A methionine sat in the middle of the site, on a helix that ran beside a row of hydrophobic strand residues. It belonged to our target, an EthD domain-containing protein from Thermoflavimicrobium.

The target sequence: MNMKLKFTMLFRYHEETKDTDAFANYLRTQIIPNILKIKGISHVELCHFVPFSFISPNVELDETKYLFQLDMYYESDEAFQQAVSSFNDSFLVEEMIRAGDYIDLYLSYIEPFYKEEMY

The starting design, an 85-residue helical minibinder: MLELFLEMAGHSKNKIVIFLILLNAYFNDKKSEGKLDKESVELIEKAIKRIKKELKKSKKDKTTEKLEKELDEFEKEFNEFKKKQ

Predicted complex (target, then binder):
């Protein structure tokens, strides 16, 4: 049984990311379109983290806090291997180098759990 | 390189592994085109420097030694290809 994979980028609070509307627009218009060209990707999700200020107004933003999560989904190990072996986008390489101080990267296997539809 | 990634999945060093994997794929694609233009050379050099910076931040262990070896092998191949152009 092939497990699905997810490649995750977490974007920390940073001089480059603190203007959240501008950074989200950058991701939508510059990053995600190029990510979607990568072979093997099934889809992409951009998660906007809800500010904790309405839950805990004393929490200060610093470089330990995340503002966005970008997920890239793959249907199998083989799909991920295809993406890696065929990767050739110089713009994405340059942007990952530039963003290296404020991104964290993870690869994970997905173990899904479903509930029956009740509606 | 995929084998190294699978061995290290979930490690604190997975950013380094991912950078190395992507850099290898990028270089091999440009190598298959028969040339590295100036922009590609500069980009690869910046990426190597970035990965070395990340390795210096990391705790020295068996994993970092493997990654350093992989980076050294990549850098050697890259430099050899540059000389042939």
């Amino acid at each position: 049984m092939n497990m699905k994979l997810k490649f995750t980028m977490l974007f920390r609070y940073h001089e480059e990311t603190k203007d959240t509307d501008a950074f989200a627009n950058y991701l939508r218009t510059q990053i995600i379109p190029n990510i979607l060209k990568i072979k093997g990707i099934s889809h992409v999700e951009l998660c906007h983290f809800v500010p904790f200020s309405f839950i805990s107004p004393n929490v200060e933003l610093d470089e330990t806090k995340y503002l966005f999560q970008l997920d890239m989904y793959y249907e199998s190990d083989e799909a991920f291997q295809q993406a890696v072996s065929s990767f050739n986008d110089s713009f994405l390489v340059e942007e990952m180098i530039r963003a290296g101080d404020y991104i964290d990267l993870y690869l994970s296997y997905i173990e899904p759990f479903y509930k029956e539809e009740m509606y | 390189m995929l084998e190294l990634f699978l061995e290290m999945a979930g490690h604190s060093k997975n950013k380094i592994v991912i950078f190395l994997i992507l850099l290898n794929a990028y270089f091999n694609d440009k190598k298959s085109e028969g040339k590295l233009d100036k922009e590609s050379v500069e980009l690869i050099e910046k990426a190597i420097k970035r990965i070395k910076k990340e390795l210096k931040k990391s705790k020295k262990d068996k994993t970092t030694e493997k990654l350093e070896k992989e980076l050294d092998e990549f850098e050697k191949e890259f430099n050899e290809f540059k000389k042939k152009q």

Every structure and binding outcome here was predicted by a model, and none was measured in the lab.

That methionine was target M96, and binder helix 2 covered it with F19 and L22. Nearby, binder K15 hydrogen-bonded to the backbone of target G100 and I103. Helix 1 lay against target F80 and Q81, and helix 3 ran past target I97 and D101. Each candidate was made from the baseline, the best design up to that point, and compared with it.

## Candidate 1

With F19S, D29K and K53F, predicted binding was weaker. No reliable pose emerged, leaving only the old contacts to go on. Binder F19 had covered target M96 and L105, D29 had touched target N88, and K53 had formed a salt bridge with target D101. Any of those losses could have mattered.

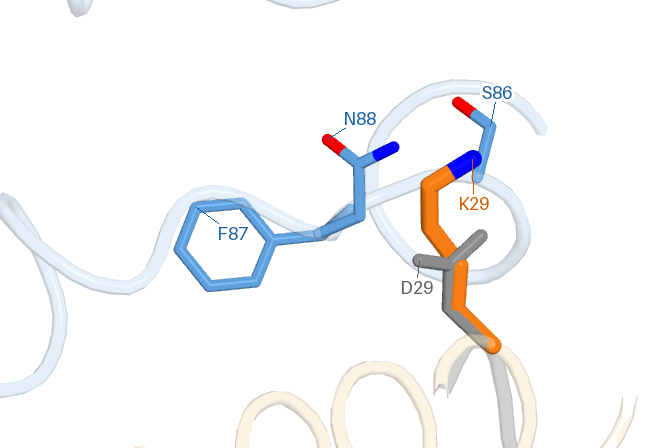
D29K laid onto the earlier pose, with the old side chain gray, the new one orange and target S86, F87 and N88 blue. Each close-up shows one of several predicted models, with close polar atoms joined by dashes; some don't hold up in repeat predictions, and the text doesn't count them.

## Candidate 2

F5M, K15M and L43R had a large negative predicted effect, and the binder could not be placed with confidence. Methionine could not supply K15's hydrogen bonds or its salt bridge to target D104, while arginine put a charge where leucine had met target V93 and I97. The ring against target F80 was gone too.

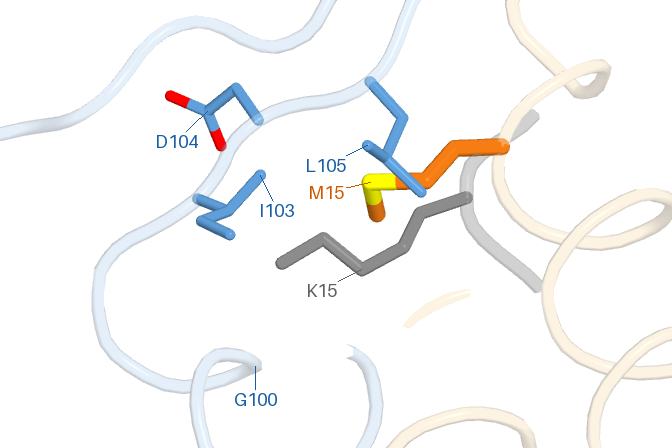
K15M beside target G100, I103, D104 and L105.

## Candidate 3

L6F and T63V strengthened predicted binding and entered the baseline. The new ring on helix 1 only grazed target Q81 and Y109, and position 63, on helix 4, made no lasting contact. Binder L2 gained target V84, but the direct contacts did not explain the improvement.

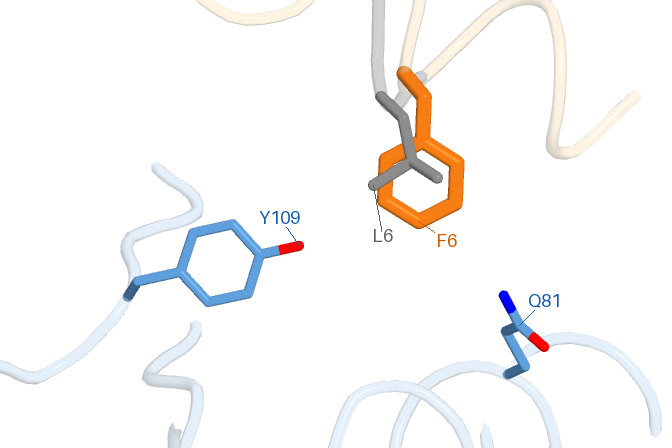
L6F near target Q81 and Y109.

## Candidate 4

Next came H11S, R50I and K66E, and the predicted effect was positive, so all three were kept. On helix 3, I50 still rested on target G100 but gave up arginine's backbone hydrogen bonds and salt bridge to target D101. Binder S11 brushed target L105, and E66 stayed out of the interface. Added packing by binder F19 and L22 may have compensated.

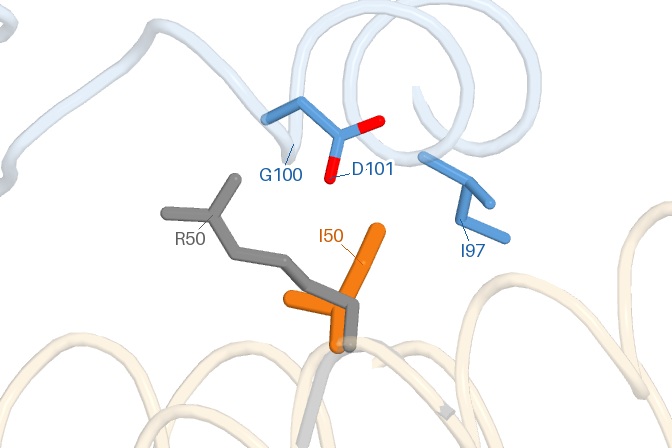
R50I near target I97, G100 and D101, with the old binder laid onto the new pose.

## Candidate 5

L22I and K46R weakened predicted binding. Binder I22 reached the same target residues as leucine, F87, V93 and M96, though its different branching may have fitted less well. Binder R46 gained a hydrogen bond to the backbone of target R98 but lost the salt bridge to target D101.

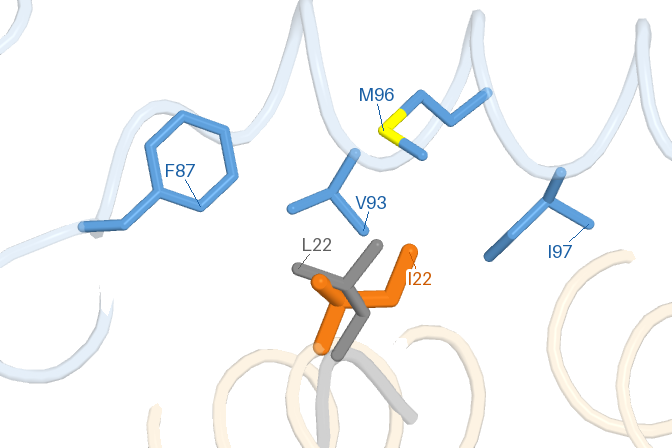
L22I among target F87, V93, M96 and I97.

## Candidate 6

After F19L, Y26I and L71V, predicted binding was far weaker, and the pose shifted. The smaller L19 kept target M96 but lost G100, I103 and L105, perhaps leaving that surface underfilled. Binder I26 lacked tyrosine's hydrogen bond to target E94, while position 71 lay outside the interface.

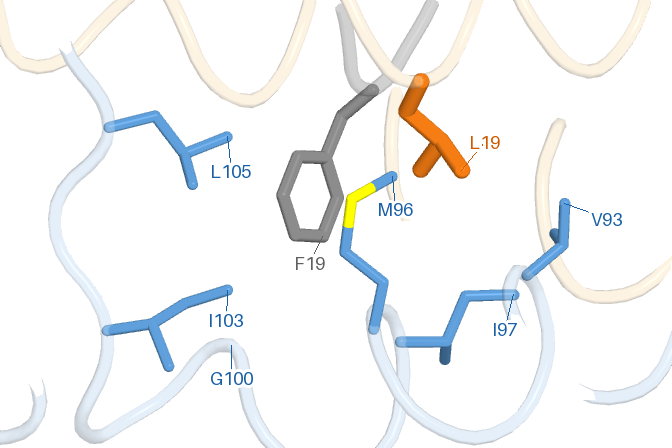
F19L with target M96, I97, G100, I103 and L105.

## Candidate 7

The predicted effect of F6Y, A9V and E39R was negative. In the baseline, binder F6 lay against target F80, Q81 and L107; the more polar tyrosine kept only F80, although binder V9 picked up L107. Reversing the charge at position 39 moved its salt bridge from target R98 to E94.

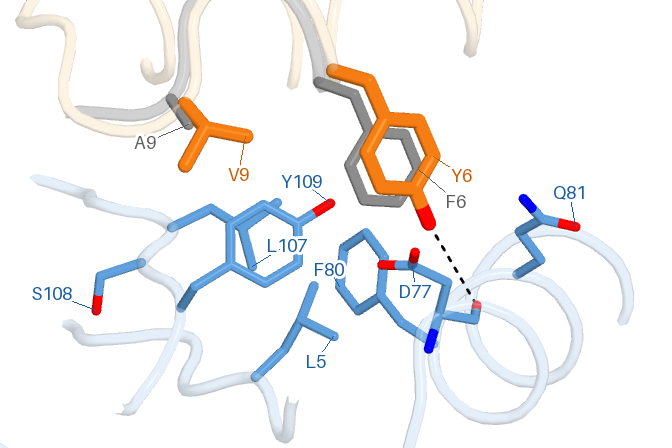
F6Y and A9V near target F80, Q81 and L107.

## Candidate 8

N14W, K15Y and K53R gave weaker predicted binding. The tryptophan spread across target F7 and L105 to L107, and binder R53 paired with target D101. Tyrosine, however, dropped K15's hydrogen bonds to the target backbone, which may have outweighed those additions.

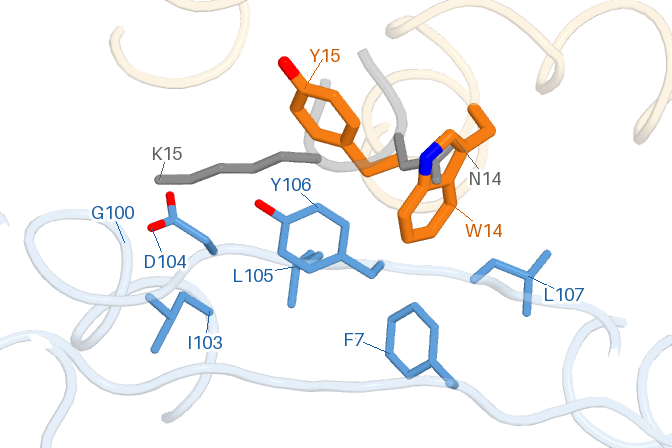
N14W and K15Y with target F7, G100 and I103 through L107.

## Candidate 9

Combining F6M, K15Y and E39R made predicted binding much weaker. Position 15 again lost its backbone hydrogen bonds, and R39 again switched to target E94. Binder M6 merely skimmed target Q81, so losing the ring's packing plausibly added to the cost.

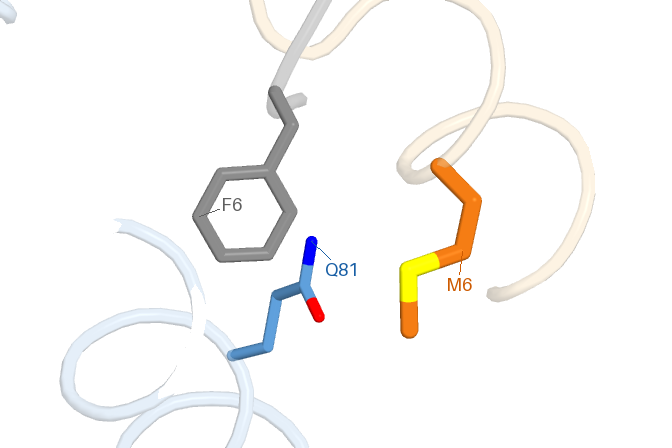
F6M beside target Q81, with the old binder laid onto the new pose.

## Candidate 10

S11I and E39Q left predicted binding about unchanged, and the baseline stood. Binder I11 found no stable partner, and neutral Q39 gave up the salt bridge to target R98. That suggested the bridge contributed little, as is common for exposed charge pairs.

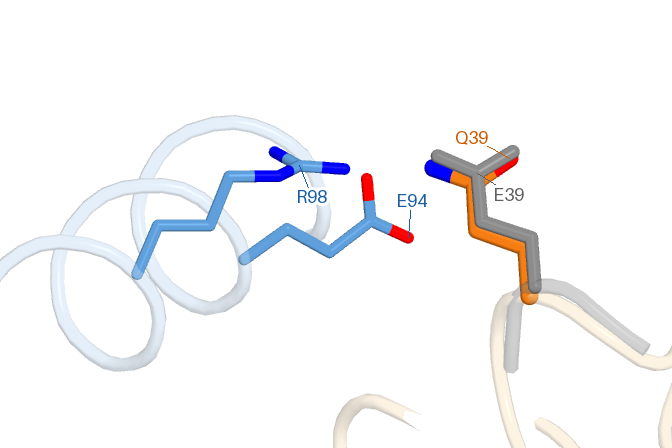
E39Q near target E94 and R98.

## Candidate 11

For K15V, K46I and A47I, the predicted effect was strongly negative, with no trustworthy pose. Hydrophobic side chains could replace neither K15's hydrogen bonds nor K46's salt bridge to target D101. Isoleucine may also have been too bulky where A47 had tucked against target I97.

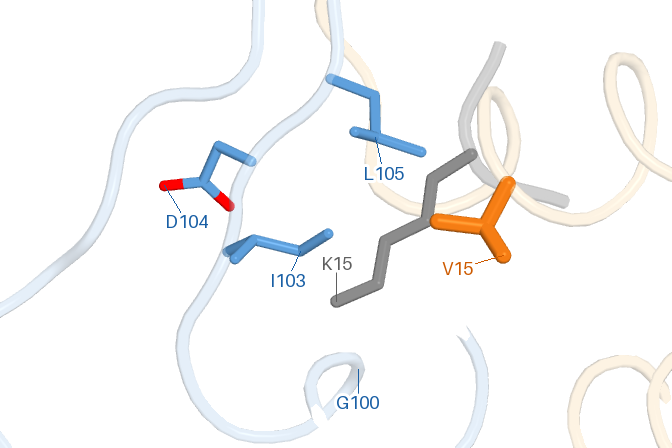
K15V with target G100, I103, D104 and L105.

## Candidate 12

F19L, Y26R and A47G sharply weakened predicted binding, and the binder's placement became uncertain. Two rings and a methyl group had been removed from the face covering target V93, M96 and I97. Lost hydrophobic packing was a likely cause, though no single substitution could be blamed.

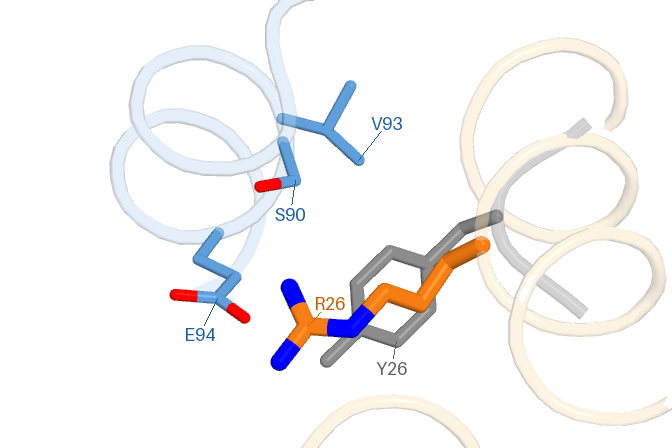
Y26R laid onto the earlier pose, near target S90, V93 and E94.

## Candidate 13

N14T, on its own, made predicted binding stronger and joined the baseline. Asparagine had only brushed the target strand, whereas threonine settled against L105 and Y106. Binder S11 also gained a hydrogen bond to the backbone of target L105. The compact, branched side chain probably seated this end of helix 2 better.

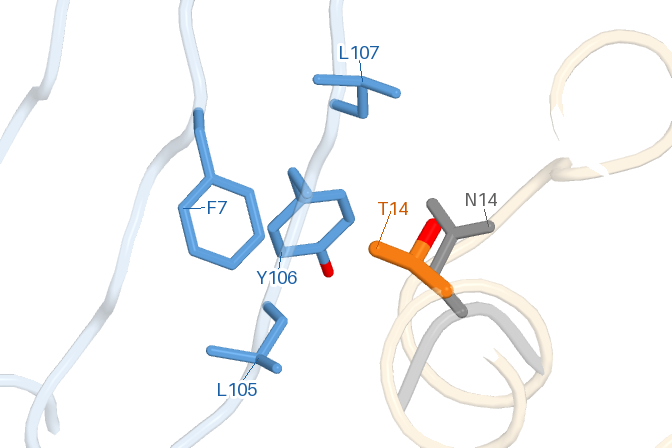
N14T beside target F7, L105, Y106 and L107.

## Candidate 14

With F5M and F19H, the predicted effect was large and negative. Binder M5 held target F80 but lost Q81. Histidine made only glancing contact where F19 had pressed on target M96, G100 and L105, consistent with a small polar ring suiting that greasy surface poorly.

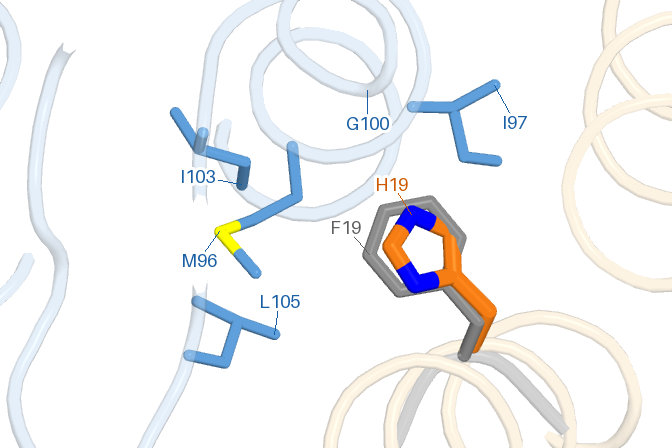
F19H among target M96, I97, G100, I103 and L105.

## Candidate 15

I18V, L22N and L43F left predicted binding far weaker. Binder V18 still reached target F7 and L105, and F43 stayed on the target helix. Binder N22 lost target F87 and M96, making a polar amide in a hydrophobic patch the likeliest culprit.

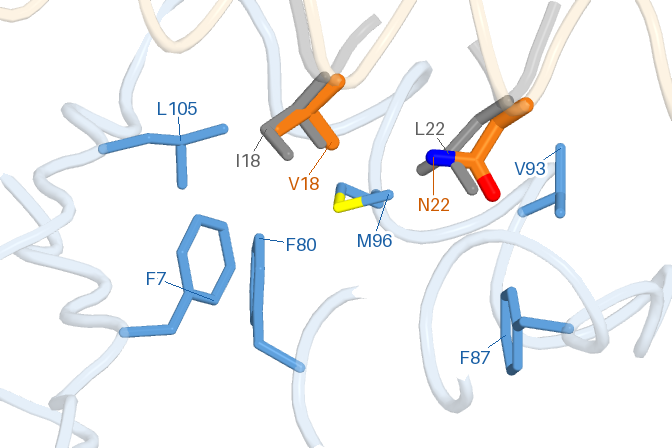
I18V and L22N with target F7, F87, V93, M96 and L105.

## Candidate 16

F5L, S11N and F19H had a strongly negative predicted effect. Binder L5 still covered target F80, but N11 lost serine's hydrogen bond to target L105 and its contact with Y106. Once more, H19 sat only loosely over target M96.

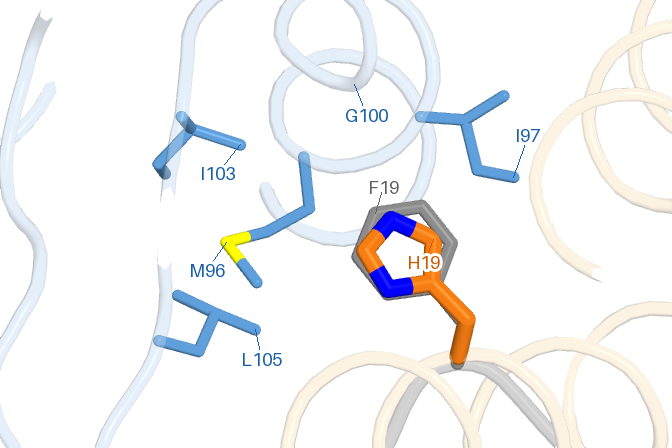
F19H near target M96, G100, I103 and L105.

## Candidate 17

F19A alone made predicted binding much weaker, and no dependable pose remained. Here the cause was isolated to one position. A methyl group presumably could not span the surface that the ring had covered, from target M96 and G100 across to I103 and L105.

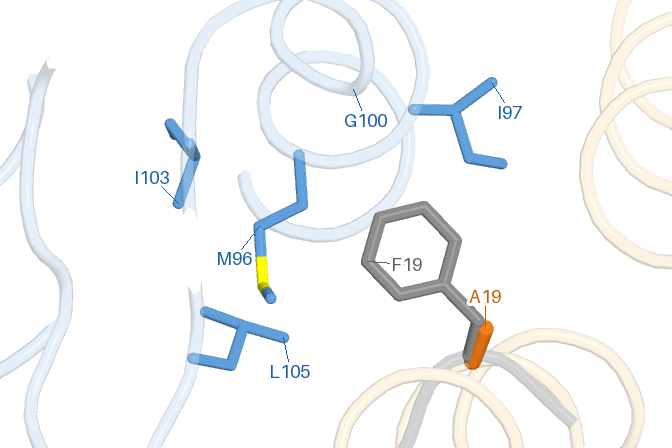
F19A with target M96, I97, G100, I103 and L105.

## Candidate 18

I18F, Y26L, D29K and S58A had a positive predicted effect and were carried forward. Binder F18 kept target F7 and L105 and added M96, perhaps filling the space between strands and helix. Binder K29 met target S90, L26 lost the hydrogen bond to target E94, and A58 stayed off the interface. The credit belonged to the set.

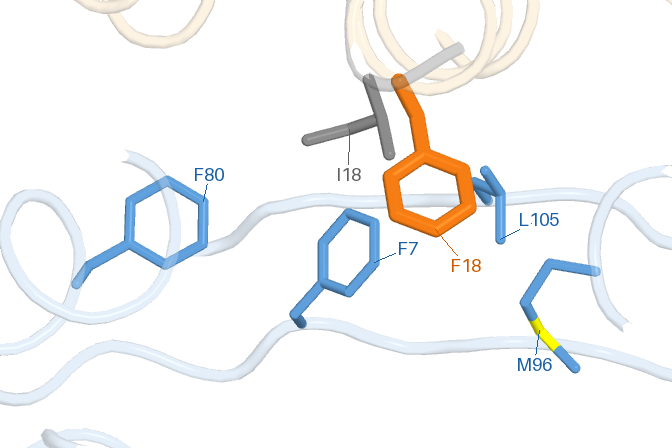
I18F among target F7, F80, M96 and L105.

## Candidate 19

L2A, F19Y, L26F and I50L gave weaker predicted binding. Binder Y19 kept the ring's contacts and hydrogen-bonded to the backbone of target M96 and G100, while binder F26 and L50 added packing. Binder A2 lost target Q81. That loss or the cost of burying a hydroxyl may have mattered, but the contacts left it unresolved.

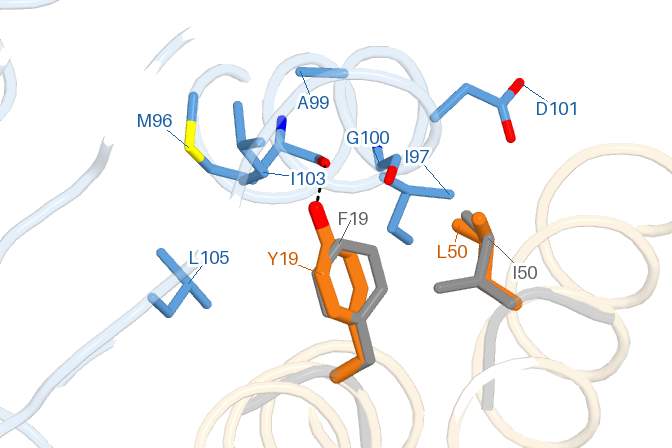
F19Y and I50L near target M96, I97, G100, D101 and I103.

## What the target wanted

Candidate 18 was the best design overall, with far stronger predicted binding than the start. It carried L6F, H11S, N14T, I18F, Y26L, D29K, R50I, S58A, T63V and K66E.

Its sequence: MLELFFEMAGSSKTKIVFFLILLNALFNKKKSEGKLDKESVELIEKAIKIIKKELKKAKKDKVTEELEKELDEFEKEFNEFKKKQ

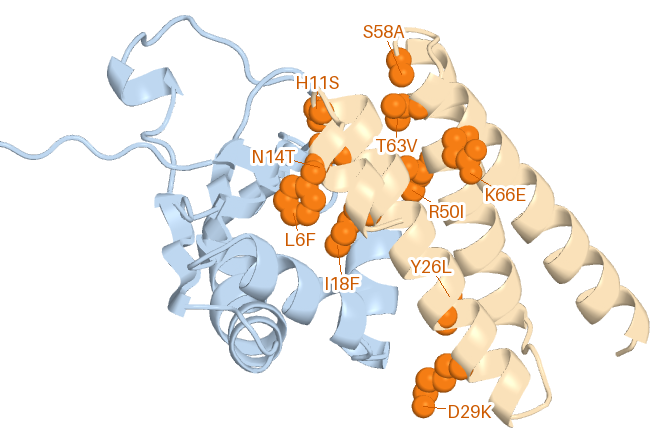
The final complex, with the target pale blue, the binder pale orange and the side chains changed from the start as orange spheres.

So, what did the predictions favor? At the center, they favored a hydrophobic face on helix 2, with F18, F19 and L22 gathered around target M96. The evidence was clearest for phenylalanine at 19, since every candidate that replaced it fell behind. Beside that core, they favored a compact threonine at 14 against target L105 and Y106, with lysine at 15 and serine at 11 hydrogen-bonding to the target backbone.

On the flanks, where the evidence came from combined substitutions, they favored phenylalanines at 5 and 6 near target F80 and Y109. They also favored binder L43, K46 and a small A47 along target I97, with the lysine reaching target D101.

The predictions argued against small or polar side chains at 19, a polar one at 22, and giving up the lysine at 15. Extra contacts elsewhere did not reliably make up for disturbing those positions.